The target was an NAD(P)-dependent dehydrogenase of the short-subunit alcohol dehydrogenase family, from bacteria.

Target sequence: MTQAPLSGKTMFISGASRGIGLAIAKRAAADGANIALLAKTAEPHPKLEGTVYTAAKEIEQAGGQALPIVGDVRDGDSVASAVAQAVAQFGGIDLCVNNASAINLGSIEEVPLKRFDLMNGIQIRGTYAVSQACIPHMKGRANPHILTLSPPIRLESKWLKPTAYMMAKFGMTLCALGIAEELR

Starting minibinder sequence: MRRVLELNGEEVYRYDDGSDVGHTIPAVIVNVRTAAISNVYIELPSDPSDDDDAAIFSVIIDSLRLSFDV

This is the structural model for those sequences.
Amino acid sequence: MTQAPLSGKTMFISGASRGIGLAIAKRAAADGANIALLAKTAEPHPKLEGTVYTAAKEIEQAGGQALPIVGDVRDGDSVASAVAQAVAQFGGIDLCVNNASAINLGSIEEVPLKRFDLMNGIQIRGTYAVSQACIPHMKGRANPHILTLSPPIRLESKWLKPTAYMMAKFGMTLCALGIAEELR
Amino acid sequence: MRRVLELNGEEVYRYDDGSDVGHTIPAVIVNVRTAAISNVYIELPSDPSDDDDAAIFSVIIDSLRLSFDV
């Protein structure tokens, strides 16, 4: 009857074991997409639902194929290995989704540098690493897109706090905008 | 449900506690072939059977399909 719009397409998505990333992956799978998901959580967490494996089952139940990959977006070797696995399994990357995030909404006086580094490592470094690894396998595809879950850069005061979190989120957007200029 | 940050008068949900409620999430989409940039707001479905689900994922589908027309 109606063709599955994403049949034959492959999504690589970071941080999709729960939340908005899982919702995106399940919806794409319902449209026929293959989903490679890279997430750190392999076992149940007392405060967070979902593992990469339970997410893969939900994605398959929605109609697509799922490749769960345990890894850390801050680790370049982990990212490179995950993308290689996705390409080996599905042939290439049509959608690269930068969804992995760590949230701490403290002020400059409250957020210790360890938490600041964690947020930047996941959001900024993770977006950079995942995009860098995926792009070579996207260039040959018919309609390749990078989707980065980050806000437009806004300098009005209400968008500038909390400092650490907004720096990480705007850094993701700078990465996307810079990639677009380099690909022009 | 919880509220951790408001973006332009709307709630932004904390990803790492695994809950989302039908709110608008900002995204940047880059077409890797053409270098075109789209700034979009993705509305999360509160119910998978909700008619609004098509609108959220239409951004992804339309981006894929529109590049075939270029």
């Amino acid at each position: 009857m109606t063709q599955a719009p994403l049949s034959g397409k492959t999504m690589f998505i970071s941080g999709a074991s729960r939340g908005i990333g899982l919702a995106i992956a399940k919806r794409a799978a319902a449209d026929g997409a293959n989903i490679a998901l890279l997430a750190k959580t392999a076992e149940p967490h007392p405060k967070l639902e979902g593992t990469v494996y339970t997410a893969a089952k939900e994605i398959e139940q929605a109609g697509g194929q799922a490749l769960p990959i345990v890894g850390d977006v801050r680790d370049g070797d982990s990212v490179a290995s995950a993308v290689a696995q996705a390409v080996a399994q599905f042939g290439g990357i049509d959608l690269c989704v930068n969804n992995a995030s760590a949230i701490n909404l403290g002020s400059i006086e409250e957020v210790p540098l360890k938490r600041f580094d964690l947020m930047n490592g996941i959001q900024i470094r993770g977006t950079y690493a995942v995009s860098q690894a995926c792009i070579p396998h996207m260039k040959g595809r018919a309609n390749p897109h990078i989707l980065t879950l980050s806000p437009p850069i806004r300098l009005e005061s209400k968008w500038l706090k909390p400092t650490a979190y907004m720096m990480a989120k705007f850094g993701m957007t700078l990465c996307a905008l810079g990639i677009a200029e380099e690909l022009r | 449900m919880r509220r951790v940050l408001e973006l332009n008068g709307e709630e932004v949900y904390r990803y790492d506690d695994g809950s989302d409620v039908g709110h608008t999430i900002p995204a940047v989409i880059v077409n890797v072939r053409t270098a075109a940039i789209s700034n979009v707001y993705i509305e999360l479905p509160s119910d998978p059977s909700d008619d609004d689900d098509a609108a959220i994922f239409s951004v992804i589908i339309d981006s894929l399909r529109l590049s075939f027309d270029v």

All structures and effects of sequence changes described here were inferred from computational predictions, not measured.

## Mutant 1: Phe57Leu

In this mutant, Phe57Leu was predicted to render the binder no more or less sticky. Phe57, in the binder's helix, had rested against target Ala23, Ile24 and Arg27. The leucine version could not be placed reliably, leaving its contacts unknown. The starting design remained the parent sequence, the best so far and the basis for the next swap.

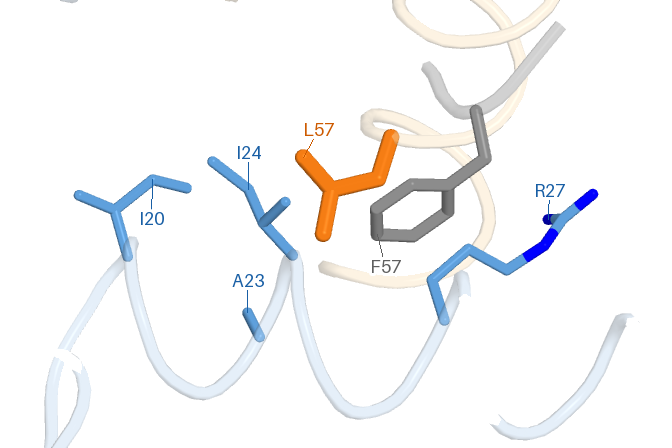
Phe57Leu beside target Ile20, Ala23, Ile24 and Arg27, with the old side chain gray, the new one orange and target residues blue. Each close-up shows one of several predicted models, with close polar atoms joined by dashes; the text goes by what most predictions agree on, which may be fewer bonds.

## Mutant 2: Asp17His

When modeled, Asp17His appeared to leave binding unaffected. The binder shifted, but neither side chain at this loop position made lasting contact with the target. The swap was not kept.

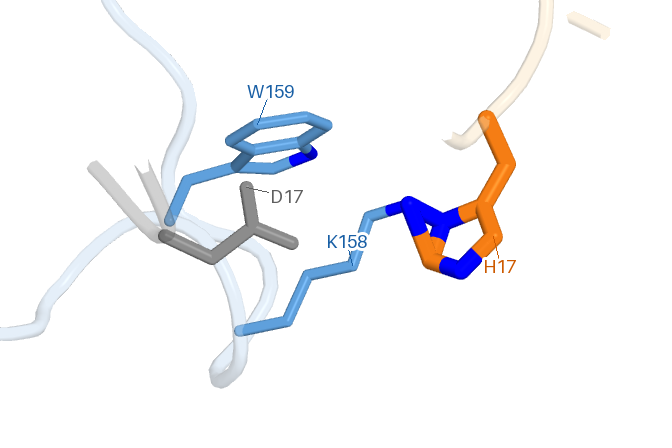
Asp17His with target Lys158 and Trp159, the old binder overlaid on the new pose.

## Mutant 3: Asp20Glu and Val28Thr

Asp20Glu with Val28Thr matched the parent sequence in predicted binding, and neither was retained. Binder loop residue Asp20 had no consistent partner, whereas Val28, in the third strand, made a backbone hydrogen bond with target Thr148 and touched target Ala176. The mutant's placement was too uncertain for comparison.

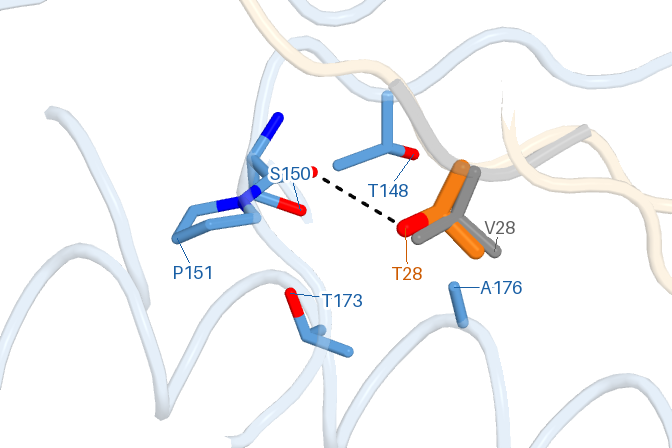
Val28Thr among target Thr148, Ser150, Thr173 and Ala176.

## Mutant 4: Arg14Ile and Arg33Ile

Here Arg14Ile and Arg33Ile lowered predicted binding and were dropped. Arg14, in the binder's second strand, had no stable contact, but loop residue Arg33 hydrogen-bonded to the backbone of target Ala142 and leaned on target Pro144. An isoleucine side chain cannot donate that bond, a plausible cost, although the paired swaps and an unreliable pose left the cause open.

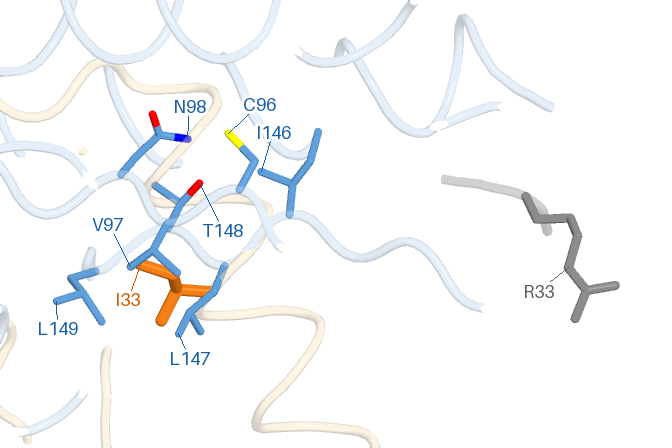
Arg33Ile overlaid on the parent's pose, with target Cys96 to Asn98 and Ile146 to Leu149.

## Mutant 5: Phe57Ala

Phe57Ala registered a predicted affinity gain and entered the parent sequence. Alanine still touched target Ala23 and Ile24, though no longer Arg27. The binder repositioned, bringing its Asp53 and Ile56 against target Ile20 and its Ser58 into a hydrogen bond with target Arg27. A methyl group probably let the helix settle in a way that neither phenylalanine nor leucine allowed.

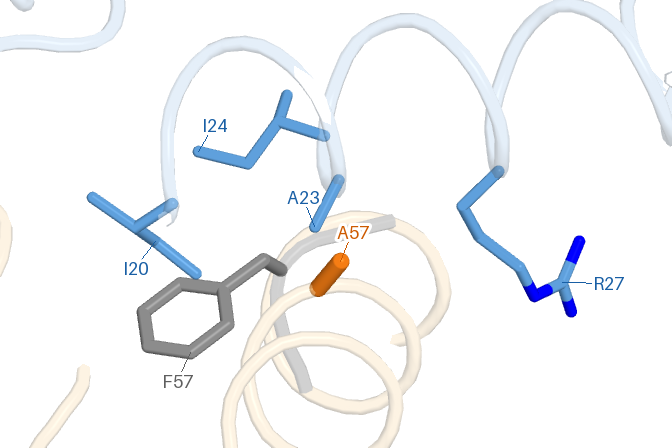
Phe57Ala with target Ile20, Ala23, Ile24 and Arg27, the old binder overlaid on the new pose.

## Mutant 6: Asn31Val

Asn31Val made the binder less sticky in the prediction and was discarded. Asn31, in the third strand, had hydrogen-bonded to target Asn143 and His145. Valine instead met target Ala176 in a shifted pose, and binder Pro26, Ile29 and Val30 each lost a contact. The amide's hydrogen bonds may have held the strand in position.

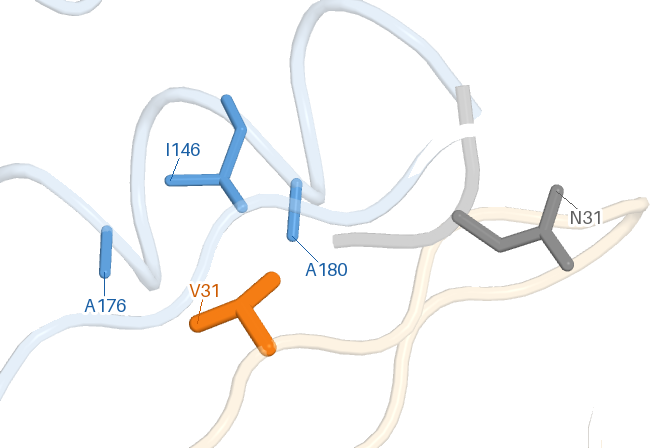
Asn31Val with target Ile146, Ala176 and Ala180, the old binder overlaid on the new pose.

## Mutant 7: Ala54Ile

The swap modeled next, Ala54Ile, appeared not to affect binding and was left behind. Both residues only grazed target Ala23, suggesting that this helix position offered little surface for a larger hydrophobic group to bury.

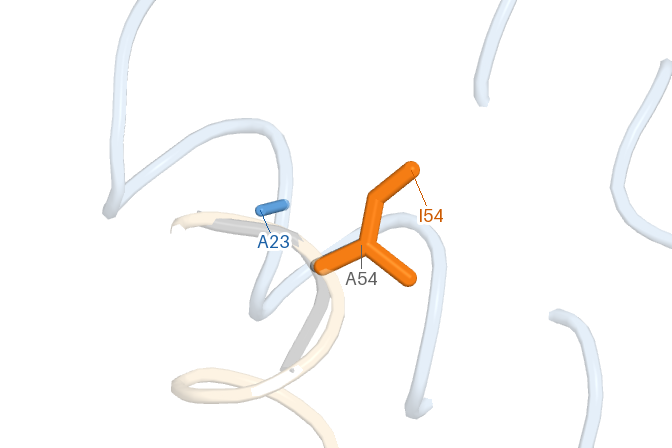
Ala54Ile beside target Ala23.

## Mutant 8: Ile61Glu and Arg65Lys

Ile61Glu with Arg65Lys fell far below the parent sequence in predicted binding and was rejected. In the binder's helix, Ile61 had lain against target Arg27 and Ala28, while Arg65 touched target Pro5 near the like-charged target Arg27. No dependable pose emerged. Partly burying a carboxylate in place of isoleucine could be costly, but neither swap was tested alone.

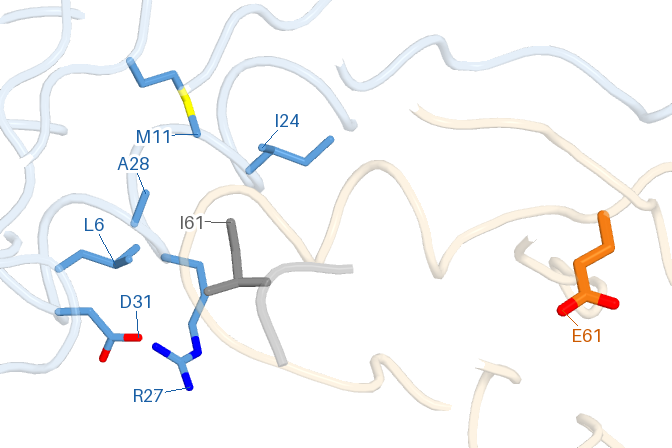
Ile61Glu overlaid on the parent's pose, with target Ile24, Arg27, Ala28 and Asp31.

## Mutant 9: Arg33Phe and Tyr41Gly

Together, Arg33Phe and Tyr41Gly lowered computed binding, so the parent sequence stood. Binder Arg33 had hydrogen-bonded to the target backbone at Arg141 and Ala142. Tyr41, in the fourth strand, had touched target Pro152 and hydrogen-bonded to target Arg154. Neither replacement held a contact, and the shifted binder also lost the bond from its Asn31 to target His145. Either swap could have been responsible.

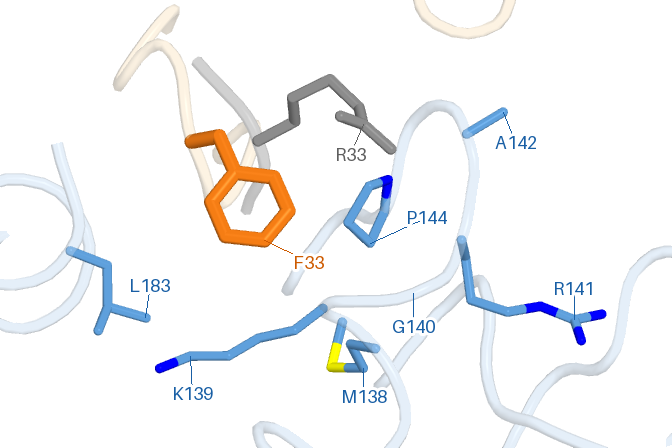
Arg33Phe near target Arg141, Ala142 and Pro144.

## Mutant 10: Asp53Leu and Ile56Ala

Asp53Leu and Ile56Ala brought a predicted gain in affinity, and both were carried forward. Both original helix residues had contacted target Ile20. Leu53 now covered target Gly19 as well, while Ala56 only brushed Ile20. As the pose adjusted, binder Ile25 reached target Ile20, although binder Ile61, Ser67 and Phe68 each gave up a contact. Leucine plausibly suited this nonpolar patch better than aspartate, but the swaps' contributions were not separated.

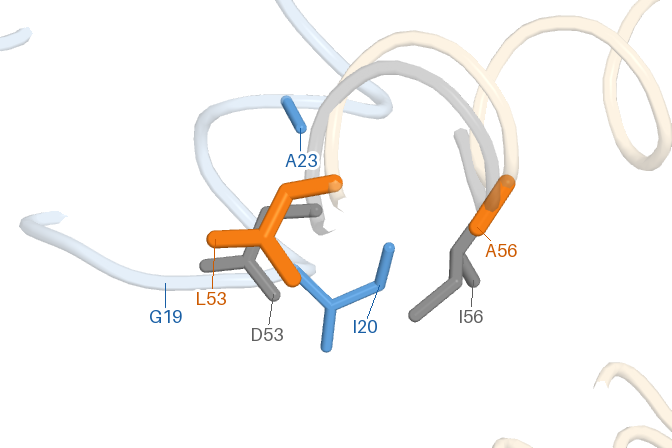
Asp53Leu and Ile56Ala beside target Gly19, Ile20 and Ala23.

## Mutant 11: Val28Thr

On its own, Val28Thr was predicted to leave the binder about as sticky as before, and it was not adopted. Threonine preserved the backbone bond with target Thr148 and exchanged packing against target Ala176 for a hydrogen bond to the backbone of target Ser150. The trade seemed roughly even.

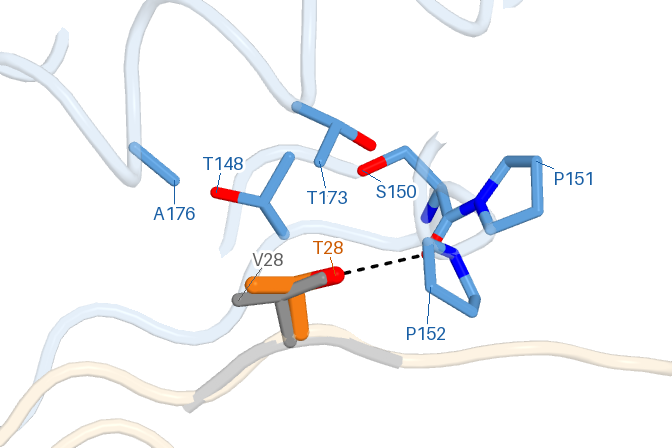
Val28Thr with target Thr148, Ser150, Pro151 and Ala176.

## Mutant 12: Phe68Arg

In the model, Phe68Arg appeared to enhance binding, and it joined the parent sequence. Phenylalanine, near the end of the binder's helix, had rested on target Asn143 and His145, which arginine only skimmed in a shifted pose. A polar side chain may have suited this polar edge, but the contacts did not explain the gain.

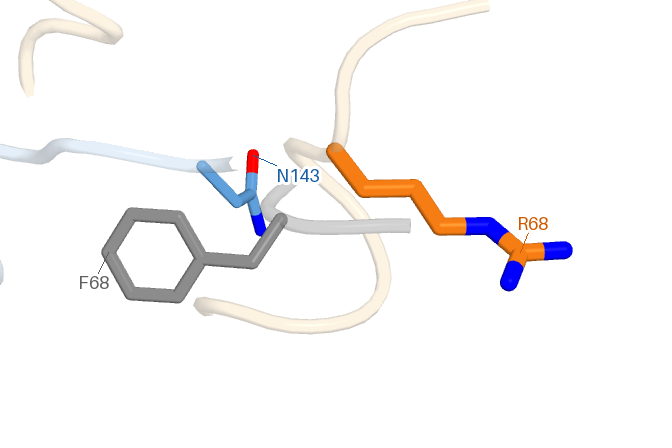
Phe68Arg beside target Asn143, the old binder overlaid on the new pose.

## Mutant 13: Ala57Arg and Ile61Glu

Ala57Arg with Ile61Glu was predicted to underperform the parent sequence by a wide margin and was abandoned. Binder Ala57 had fitted against target Ala23 and Ile24, and binder Ile61 against target Arg27. The mutant had no trustworthy pose. Arginine may have crowded a site that favored alanine, and Ile61Glu was shared with the similarly poor mutant 8, making it a suspect too.

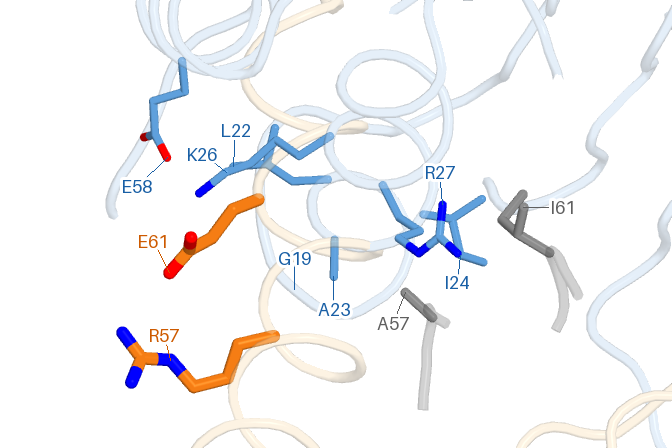
Ala57Arg and Ile61Glu overlaid on the parent's pose, with target Ala23, Ile24, Lys26 and Arg27.

## Mutant 14: Arg3Val

Here Arg3Val raised predicted binding and was kept. Neither residue, in the binder's first strand, steadily engaged the target. The only new encounter put binder Asp62 near the like-charged target Asp31, which could not explain a gain. Valine favors strands and might have helped the binder's own fold.

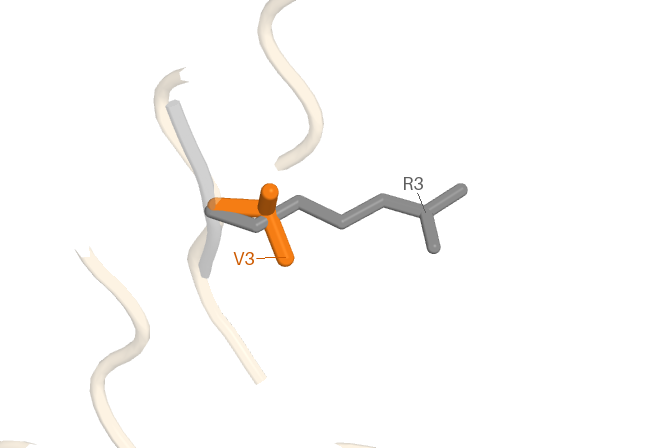
Arg3Val, with no target residue near enough to be drawn.

## Mutant 15: Leu5Ile and Arg65Glu

Leu5Ile and Arg65Glu showed a computed affinity gain and passed into the parent sequence. Position 5, in the binder's first strand, had no persistent target contact before or after. Binder Arg65 by now had none either, while Glu65 lightly touched target Asn143. The backbone of neighboring binder Leu64 gained hydrogen bonds to target Asn143 and His145. Better seating of the helix end may have helped, though neither swap could be credited alone.

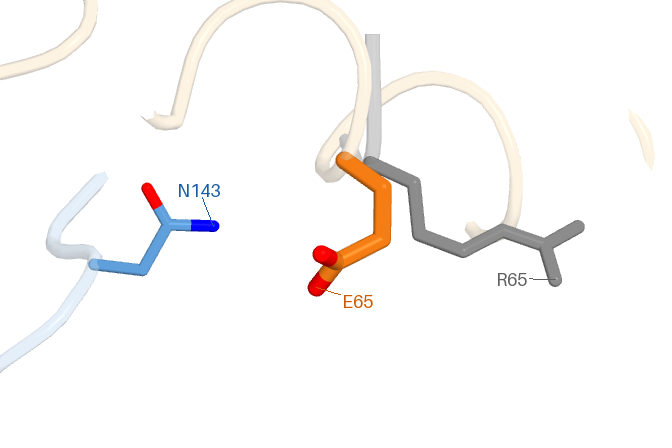
Arg65Glu beside target Asn143.

## Mutant 16: Ala27Val

Ala27Val rendered the modeled binder neither more nor less sticky and was set aside. Alanine, in the third strand, had grazed target Thr148, Leu149 and Ser150. Valine reached target Leu147, which also gained binder Leu64 as a partner but lost binder Ile60. Packing was apparently redistributed without net benefit.

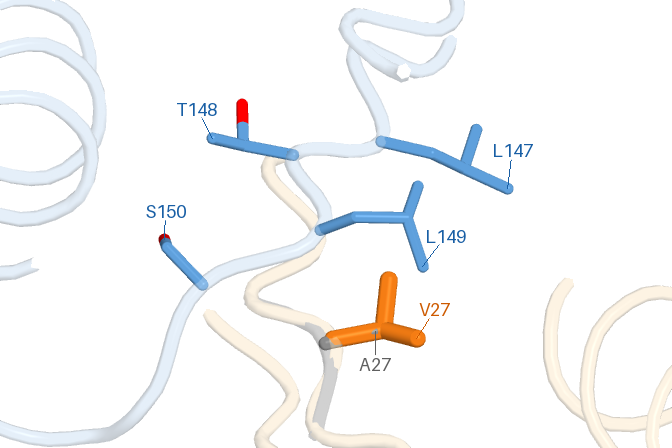
Ala27Val alongside target Leu147, Thr148, Leu149 and Ser150.

## The final design

Mutant 15 was the best overall, with predicted binding far better than that of the starting design. It carried Arg3Val, Leu5Ile, Asp53Leu, Ile56Ala, Phe57Ala, Arg65Glu and Phe68Arg, and its interface was modeled with confidence.

Final sequence: MRVVIELNGEEVYRYDDGSDVGHTIPAVIVNVRTAAISNVYIELPSDPSDDDLAAAASVIIDSLELSRDV

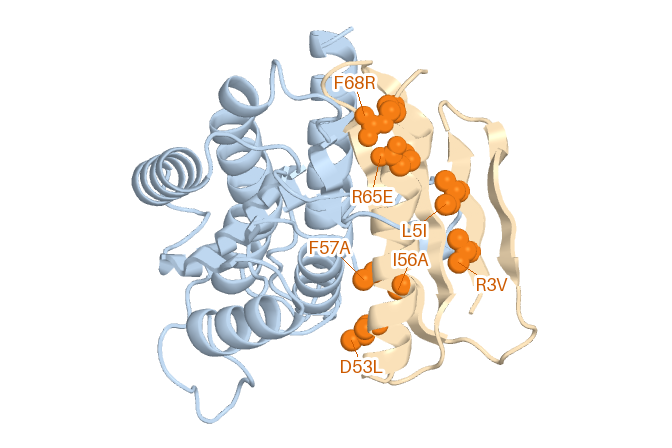
The final complex, with the target pale blue, the binder pale orange and side chains that differ from the start as orange spheres.

## What the target wanted from a binder

The predictions favored a strand and adjoining loop that paired backbone to backbone with the target, joining binder Pro26, Val28, Val30 and Val32 to target Ser150, Thr148, Ile146 and Pro144, respectively. These valines, with binder Ala35 and Ile37, laid nonpolar side chains along the target helix bearing Ala176, Leu177, Ala180 and Leu183. Hydrogen-bonding side chains flanked them: binder Asn31 for target Asn143 and His145, Arg33 for the backbone of target Ala142, and Tyr41 for target Arg154.

On the binder's helix, the favored arrangement placed leucine at 53 against target Ile20, a small alanine at 57 against target Ala23 and Ile24, and hydrophobic residues at 60, 61 and 64. Binder Ser58 and Asp62 offered target Arg27 a hydrogen bond and a salt bridge, while a polar helix end met target Asn143 and His145.

The predictions argued against bulk at binder position 57, valine at 31, and combinations that put glutamate at 61 or replaced Arg33 with a hydrophobic residue. Larger nonpolar side chains at binder positions 27 and 54 brought no predicted advantage.